An arginine stands out at this site, carrying a positive charge on a loop beside strands rich in phenylalanine, methionine and other oily side chains. It belongs to the target, a lumazine-binding family protein from Leptospira, of which the sequence here may be a single domain. The structures and binding effects below are model predictions, and experiments might show something different.

The target sequence: MADLLSSTSDMDKAELQSLVAKFVKGGDEQNVEILDDVLHPDYRITFAFPGETKVTILNREVYLQMLRDKKLGGRKRDTTIEDISIRGNVAVVRAKLQSPVMRFNIFFSFINTGSGWKLISDLPFAEMIG

The starting design, a 75-residue minibinder: MSKIAKELIAEFRREFSKANSRDVEMVLQYLDKIYGGNDEEYEKKLEEILEEAKKNPNRDKEEVMEEIMMKFFIH

The binder met the target through its second helix, its fourth helix and a short tail. The arginine is the target's R75, not to be confused with the binder's last residue, H75. Both chains also started with a K71. Mutations always refer to the binder, and a script chose them, applying each set to the best design so far.

## Trial 1: Two methionines

M26L/M70A was predicted to leave binding about the same, and the starting design stayed. In the second helix, M26 had rested against the target's P50, which leucine only grazed. In the fourth, M70 had reached the target's F47, F49, L58 and M66, while alanine made just faint contacts. That much lost packing would usually be costly. New contacts from the binder's K71, F73 and I74 may have compensated.

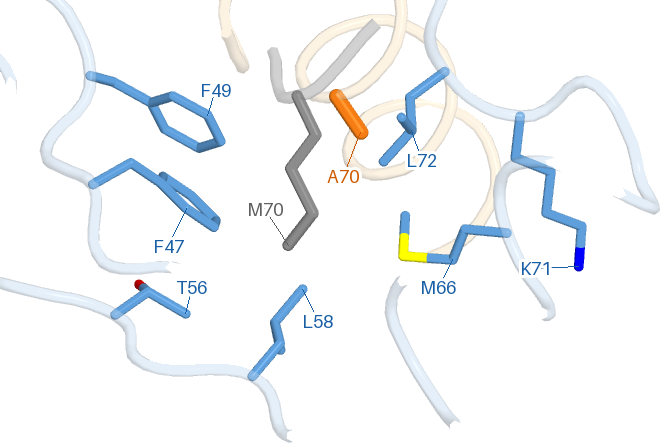
M70A beside the target's F47, F49, L58 and M66, with the old side chain gray, the new one orange and target residues blue. These views use one predicted model apiece and draw its polar contacts as dashes; the description keeps to bonds found in a majority of the models.

## Trial 2: Leucine at position 33

K33L was predicted to diminish binding sharply and was dropped. The lysine, in the second helix, had lain against the target's V101 and hydrogen-bonded to the backbone of I129. Leucine cannot make that bond, which may have mattered in this design. However, the variant could not be placed reliably on the target, so there were no new contacts to check the idea against.

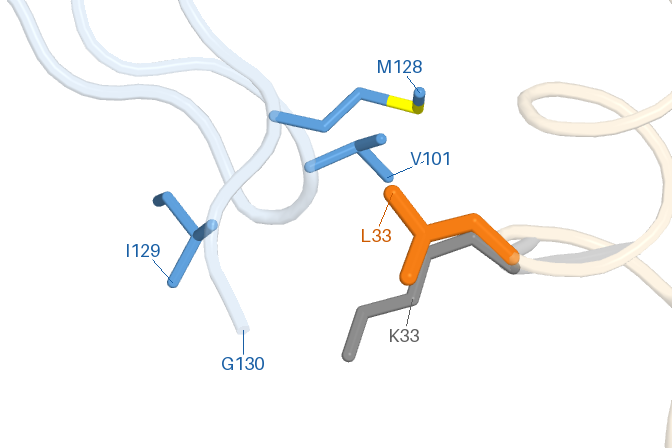
K33L, laid onto the earlier design's pose, near the target's V101, M128, I129 and G130.

## Trial 3: Positions 73 and 75

With F73L/H75N, predicted binding diminished, so the starting design remained. F73, at the end of the binder's fourth helix, had spanned the target's P50, M102 and M128, and the smaller leucine missed M128. In the tail, asparagine kept histidine's hydrogen bonds to the target's Y63 and R77, but no longer nestled against Y63, L72 or R77. Both changes thinned the packing, and either could have been responsible.

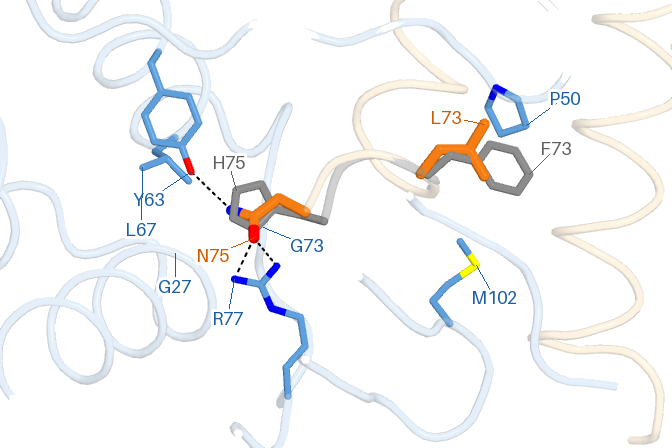
F73L and H75N with the target's P50, Y63, G73, R77 and M102.

## Trial 4: Glutamate at position 34

I34E was predicted to boost binding and became the best design so far. Isoleucine, in the second helix, had touched only the target's V101. Glutamate kept that contact and added a salt bridge to the target's R75. Its carbon stem can lie against a valine while its charged tip meets an arginine, a likely reason for the gain.

Other contacts shifted in this design. The binder's H75 gave up its side-chain bond to Y63 and sat in a pocket formed by the target's F23, I45, F104, I106 and P124. The binder's K33 lay against V101 and M128, without its bond to I129.

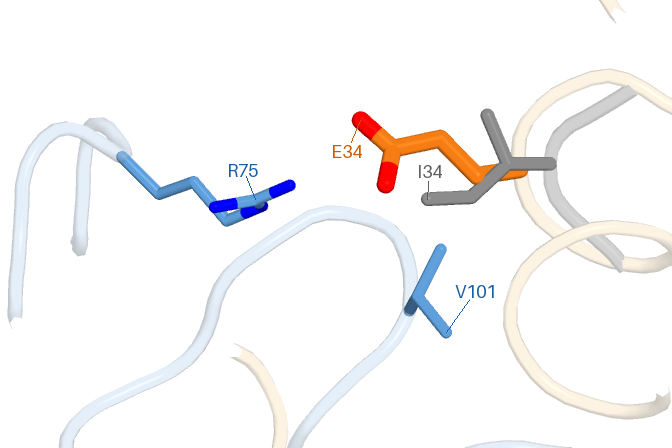
I34E next to the target's R75 and V101.

## Trial 5: Along the second helix

M26W/K33V diminished predicted binding and was not kept. Tryptophan added the target's M102 to the P50 and M128 that methionine touched in the best design so far, and valine kept lysine's contacts with V101 and M128. Meanwhile, the binder's F73 left M102 and M128 for the target's F47, A48 and F49. The bulky tryptophan may have displaced it, though a contribution from valine could not be excluded.

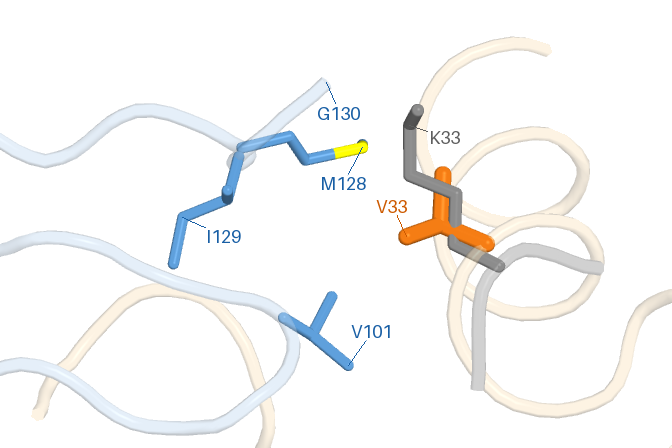
K33V with the target's V101, M128, I129 and G130.

## Trial 6: Along the fourth helix

M69S/M70K was predicted to diminish binding, leaving the I34E design in place. Serine still touched the target's F49, as M69 had. Lysine kept only F47 from the hydrophobic patch that M70 had covered, and the binder's E67 lost its salt bridge to the target's K71. Since alanine at 70 had been tolerated in trial 1, lost bulk seems an incomplete explanation. Bringing a charge and a hydroxyl to an oily surface is a more plausible one.

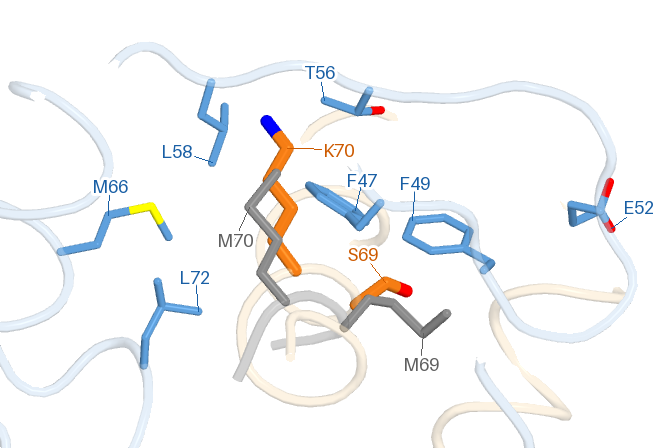
M69S and M70K near the target's F47, F49, L58 and M66.

## Trial 7: Two lysines

Predicted binding hardly moved with K33L/K71D, and neither mutation was carried forward. The binder's K71, in the fourth helix, had sat near the like charge of the target's R75. Aspartate turned this into a salt bridge, but gave up a hydrogen bond to the target's K70 backbone, and the binder's Y30 lost its bond to R75. These changes may have canceled out.

Leucine at 33 kept the contacts with the target's V101 and M128. The steep drop of trial 2 did not recur, perhaps because K33 no longer had a bond to I129 to lose.

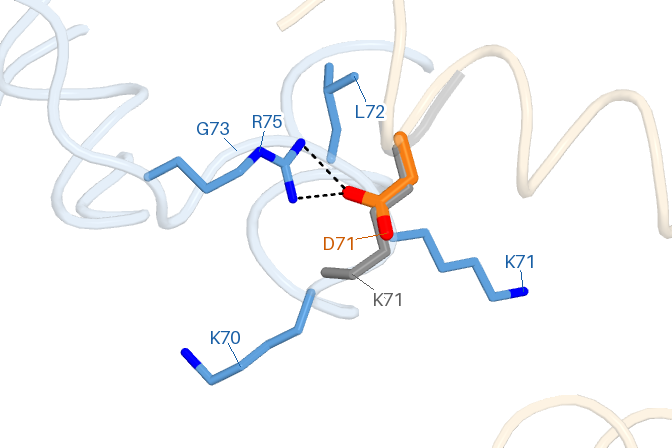
K71D beside the target's K70, K71, G73 and R75.

## Trial 8: Positions 33 and 75

K33L/H75P was also predicted to make little difference, so the best design so far stood. Leucine again lay along the target's V101 and M128, this time reaching G130. Proline lost histidine's contact with the target's F23 and its hydrogen bond to D122, but stayed against I45, F104, I106 and P124 and kept the backbone bond to Y63. A compact nonpolar ring appeared to be an adequate occupant of this pocket.

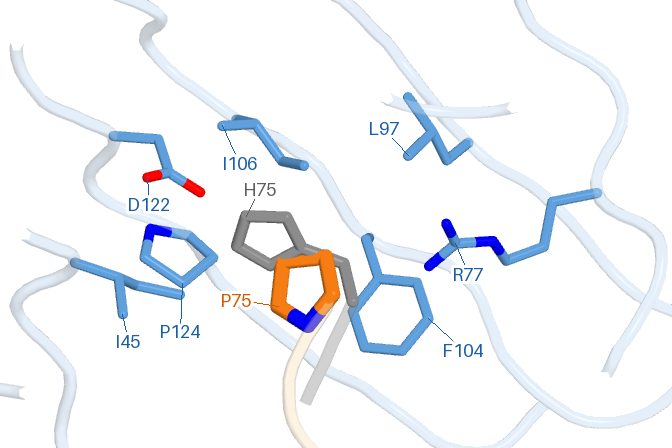
H75P among the target's I45, F104, I106, D122 and P124.

## Trial 9: A lysine and two aromatics

The combination R22K/K33F/F72W was predicted to diminish binding and was set aside. Lysine at 22, in the second helix, kept arginine's contact with the target's G51 and added a hydrogen bond to its backbone. Phenylalanine at 33 extended beyond V101 and M128 to I129 and G130. In the fourth helix, F72 had leaned on the target's R75, whereas tryptophan only brushed R75 and M102. With gains as well as losses, the contacts did not clearly explain the result.

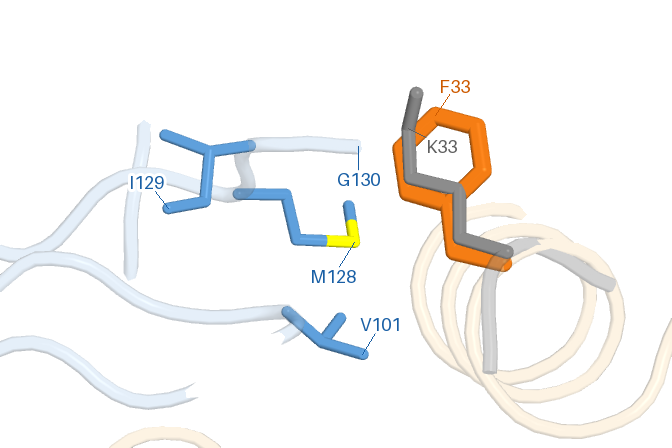
K33F alongside the target's V101, M128, I129 and G130.

## Trial 10: Positions 23 and 75

D23K/H75L left predicted binding essentially unchanged and was not adopted. D23, in the second helix, had been close to the target's similarly charged E52, and lysine formed a salt bridge there. Leucine at 75 touched the target's F23, I45 and I106, but lost F104, P124 and the bonds to Y63 and D122. The better charge pairing may have offset a looser tail, or both effects may have been small.

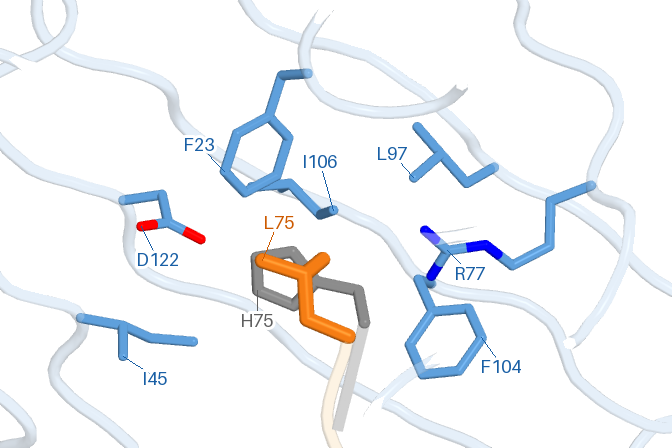
H75L with the target's F23, I45, F104, I106 and D122.

## Trial 11: Positions 30 and 71

Y30F/K71I was predicted to diminish binding greatly and was discarded. Phenylalanine kept the second-helix tyrosine's contacts with the target's V101, M102 and M128, but had no hydroxyl to bond with R75. Isoleucine still touched the target's K71 but lost the bond to the K70 backbone, and the binder's F73 came away from P50. Both hydrogen bonds had also vanished in trial 7 at little cost, though a new salt bridge appeared there. Losing them with no polar replacement may have been the difference.

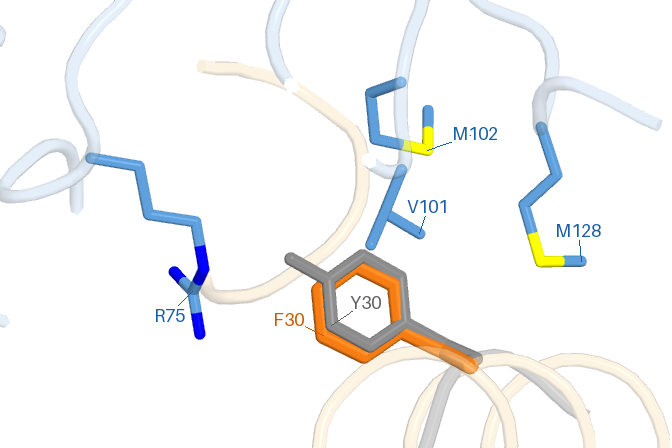
Y30F with the target's R75, V101, M102 and M128.

## Trial 12: Glutamine at position 30

On its own, Y30Q caused a large drop in predicted binding, and tyrosine was retained. Glutamine touched only the target's M128, losing V101, M102 and the bond to R75. Its neighbors loosened too, with the binder's Q29 leaving M128 and K33 leaving V101. Tyrosine thus seemed to anchor this stretch of helix, offering both a broad ring and a polar tip, a combination that neither replacement matched.

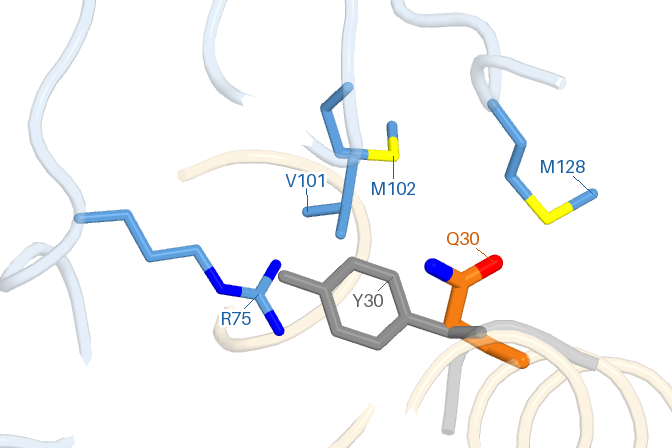
Y30Q with the target's R75, V101, M102 and M128.

## Trial 13: Positions 72 and 75

F72Y/H75P was predicted to boost binding, and both mutations joined I34E in the best design so far. Tyrosine left the target's R75, where phenylalanine had rested, and lightly touched M102 and F104. Proline sat as in trial 8, against I45, F104, I106 and P124, with its backbone bonded to Y63. Its rigidity may help to settle a chain end, but it had brought no net gain alongside K33L. Neither mutation was tested alone, and the contacts offered no clear reason for the improvement.

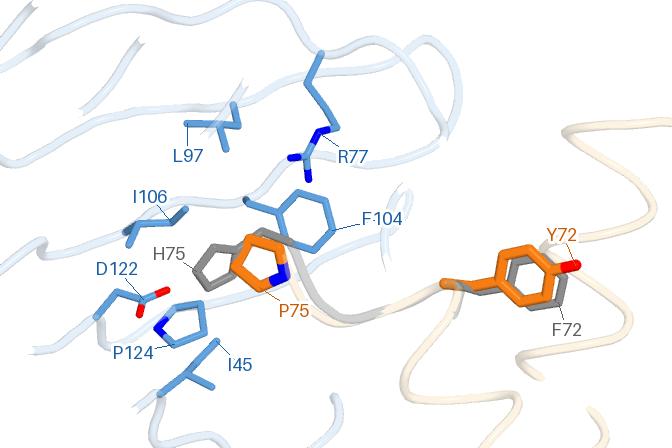
H75P and F72Y near the target's I45, F104, I106 and P124.

## Trial 14: Asparagine at position 26

M26N had no appreciable effect on predicted binding, so methionine stayed. It had been resting on the target's P50, and asparagine only skimmed P50 and M128. Together with the leucine of trial 1, this suggested that the position contributed little and could accept a modest side chain, polar or not.

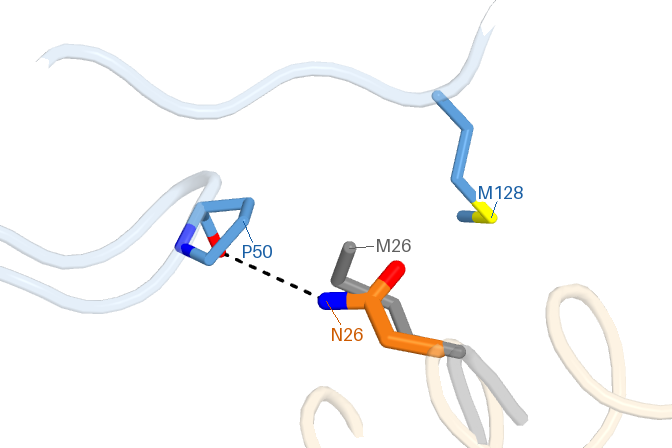
M26N beside the target's P50 and M128.

## Trial 15: Positions 23, 69 and 74

D23L/M69A/I74V boosted predicted binding, and all three mutations were carried forward. Leucine removed the negative charge near the target's E52 and made contact with F49. The binder's N20 then hydrogen-bonded to E52, and its R22 formed a salt bridge with it. Alanine at 69 still touched the target's F49, and valine in the tail kept isoleucine's contacts with F47 and L72. Relief of repulsion plus new packing is an attractive explanation, but the credit belongs to the set, especially as removing D23 in trial 10 had brought no net gain.

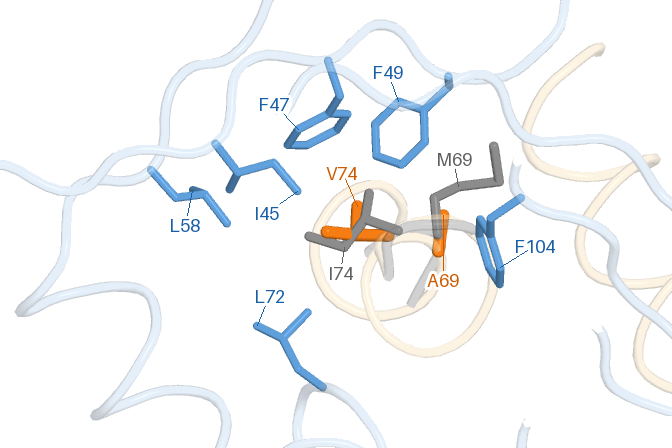
M69A and I74V among the target's F47, F49, L58 and L72.

## Trial 16: Two prolines and a tyrosine

Y30P/E34P/F73Y was predicted to diminish binding severely and was not kept. Proline at 30 traded tyrosine's contacts with the target's V101 and M102 for M128. Proline at 34 still touched V101 but lost the salt bridge to R75. Tyrosine at 73 held on to F49, P50 and M102 while exchanging M128 for A126. Proline lacks the backbone hydrogen that a helix relies on, so the pair may also have strained the second helix, although the three effects could not be separated.

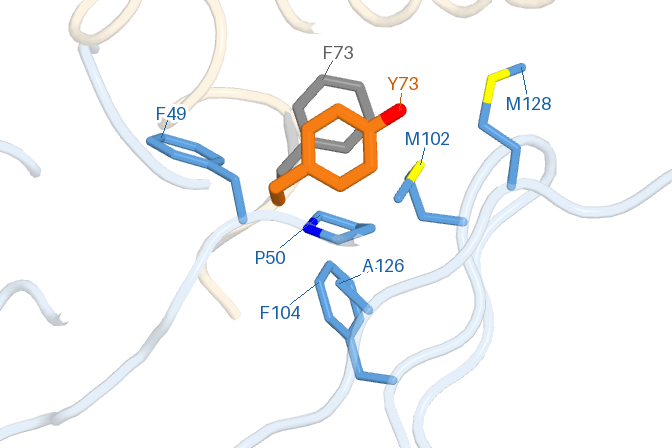
F73Y with the target's F49, P50, M102, A126 and M128.

## The resulting design

The best design overall came from trial 15 and carried D23L/I34E/M69A/F72Y/I74V/H75P. It was predicted to bind far better than the starting design, and its interface was modelled with confidence.

Its sequence: MSKIAKELIAEFRREFSKANSRLVEMVLQYLDKEYGGNDEEYEKKLEEILEEAKKNPNRDKEEVMEEIAMKYFVP

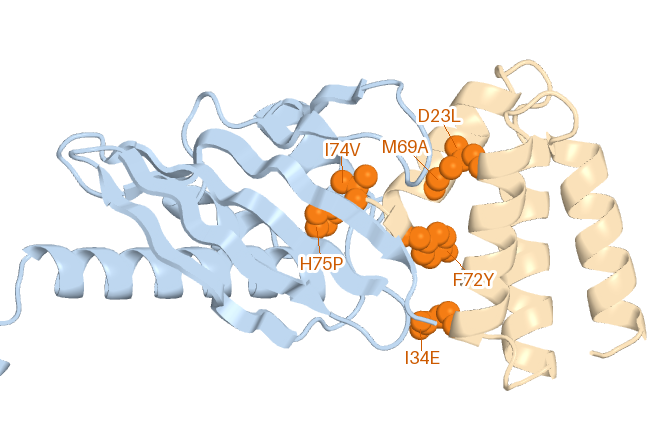
The final complex, with the target pale blue, the binder pale orange and side chains that differ from the start shown as orange spheres.

## What this target wants

The predictions favor a hydrophobic center with well-matched charges around it. The clearest evidence is on the binder's second helix, for tyrosine at 30 against the target's V101 and M102, and glutamate at 34 paired with the target's R75.

At the other end of the binder, the favored design has phenylalanine at 73 across the target's F49, P50, M102 and M128, and methionine at 70 on the patch around F47, although alanine was tolerated there. Small nonpolar residues suffice at 69 and 74, and proline at 75 suits the pocket by the target's I45, F104 and I106. Around the rim, the binder's R22, E66 and E67 pair with the target's E52, K54 and K71 respectively, while the binder's K71 bonds to the target's backbone. Leucine at 23 avoids a like charge near E52.

The predictions argue against giving up the tyrosine at 30. Less certainly, since these changes came in groups, they disfavor prolines within the second helix, a charge at 70, tryptophan at 26 or 72, and replacing F73. Lysine remains the safer choice at 33, where the effect of leucine depended on the rest of the design.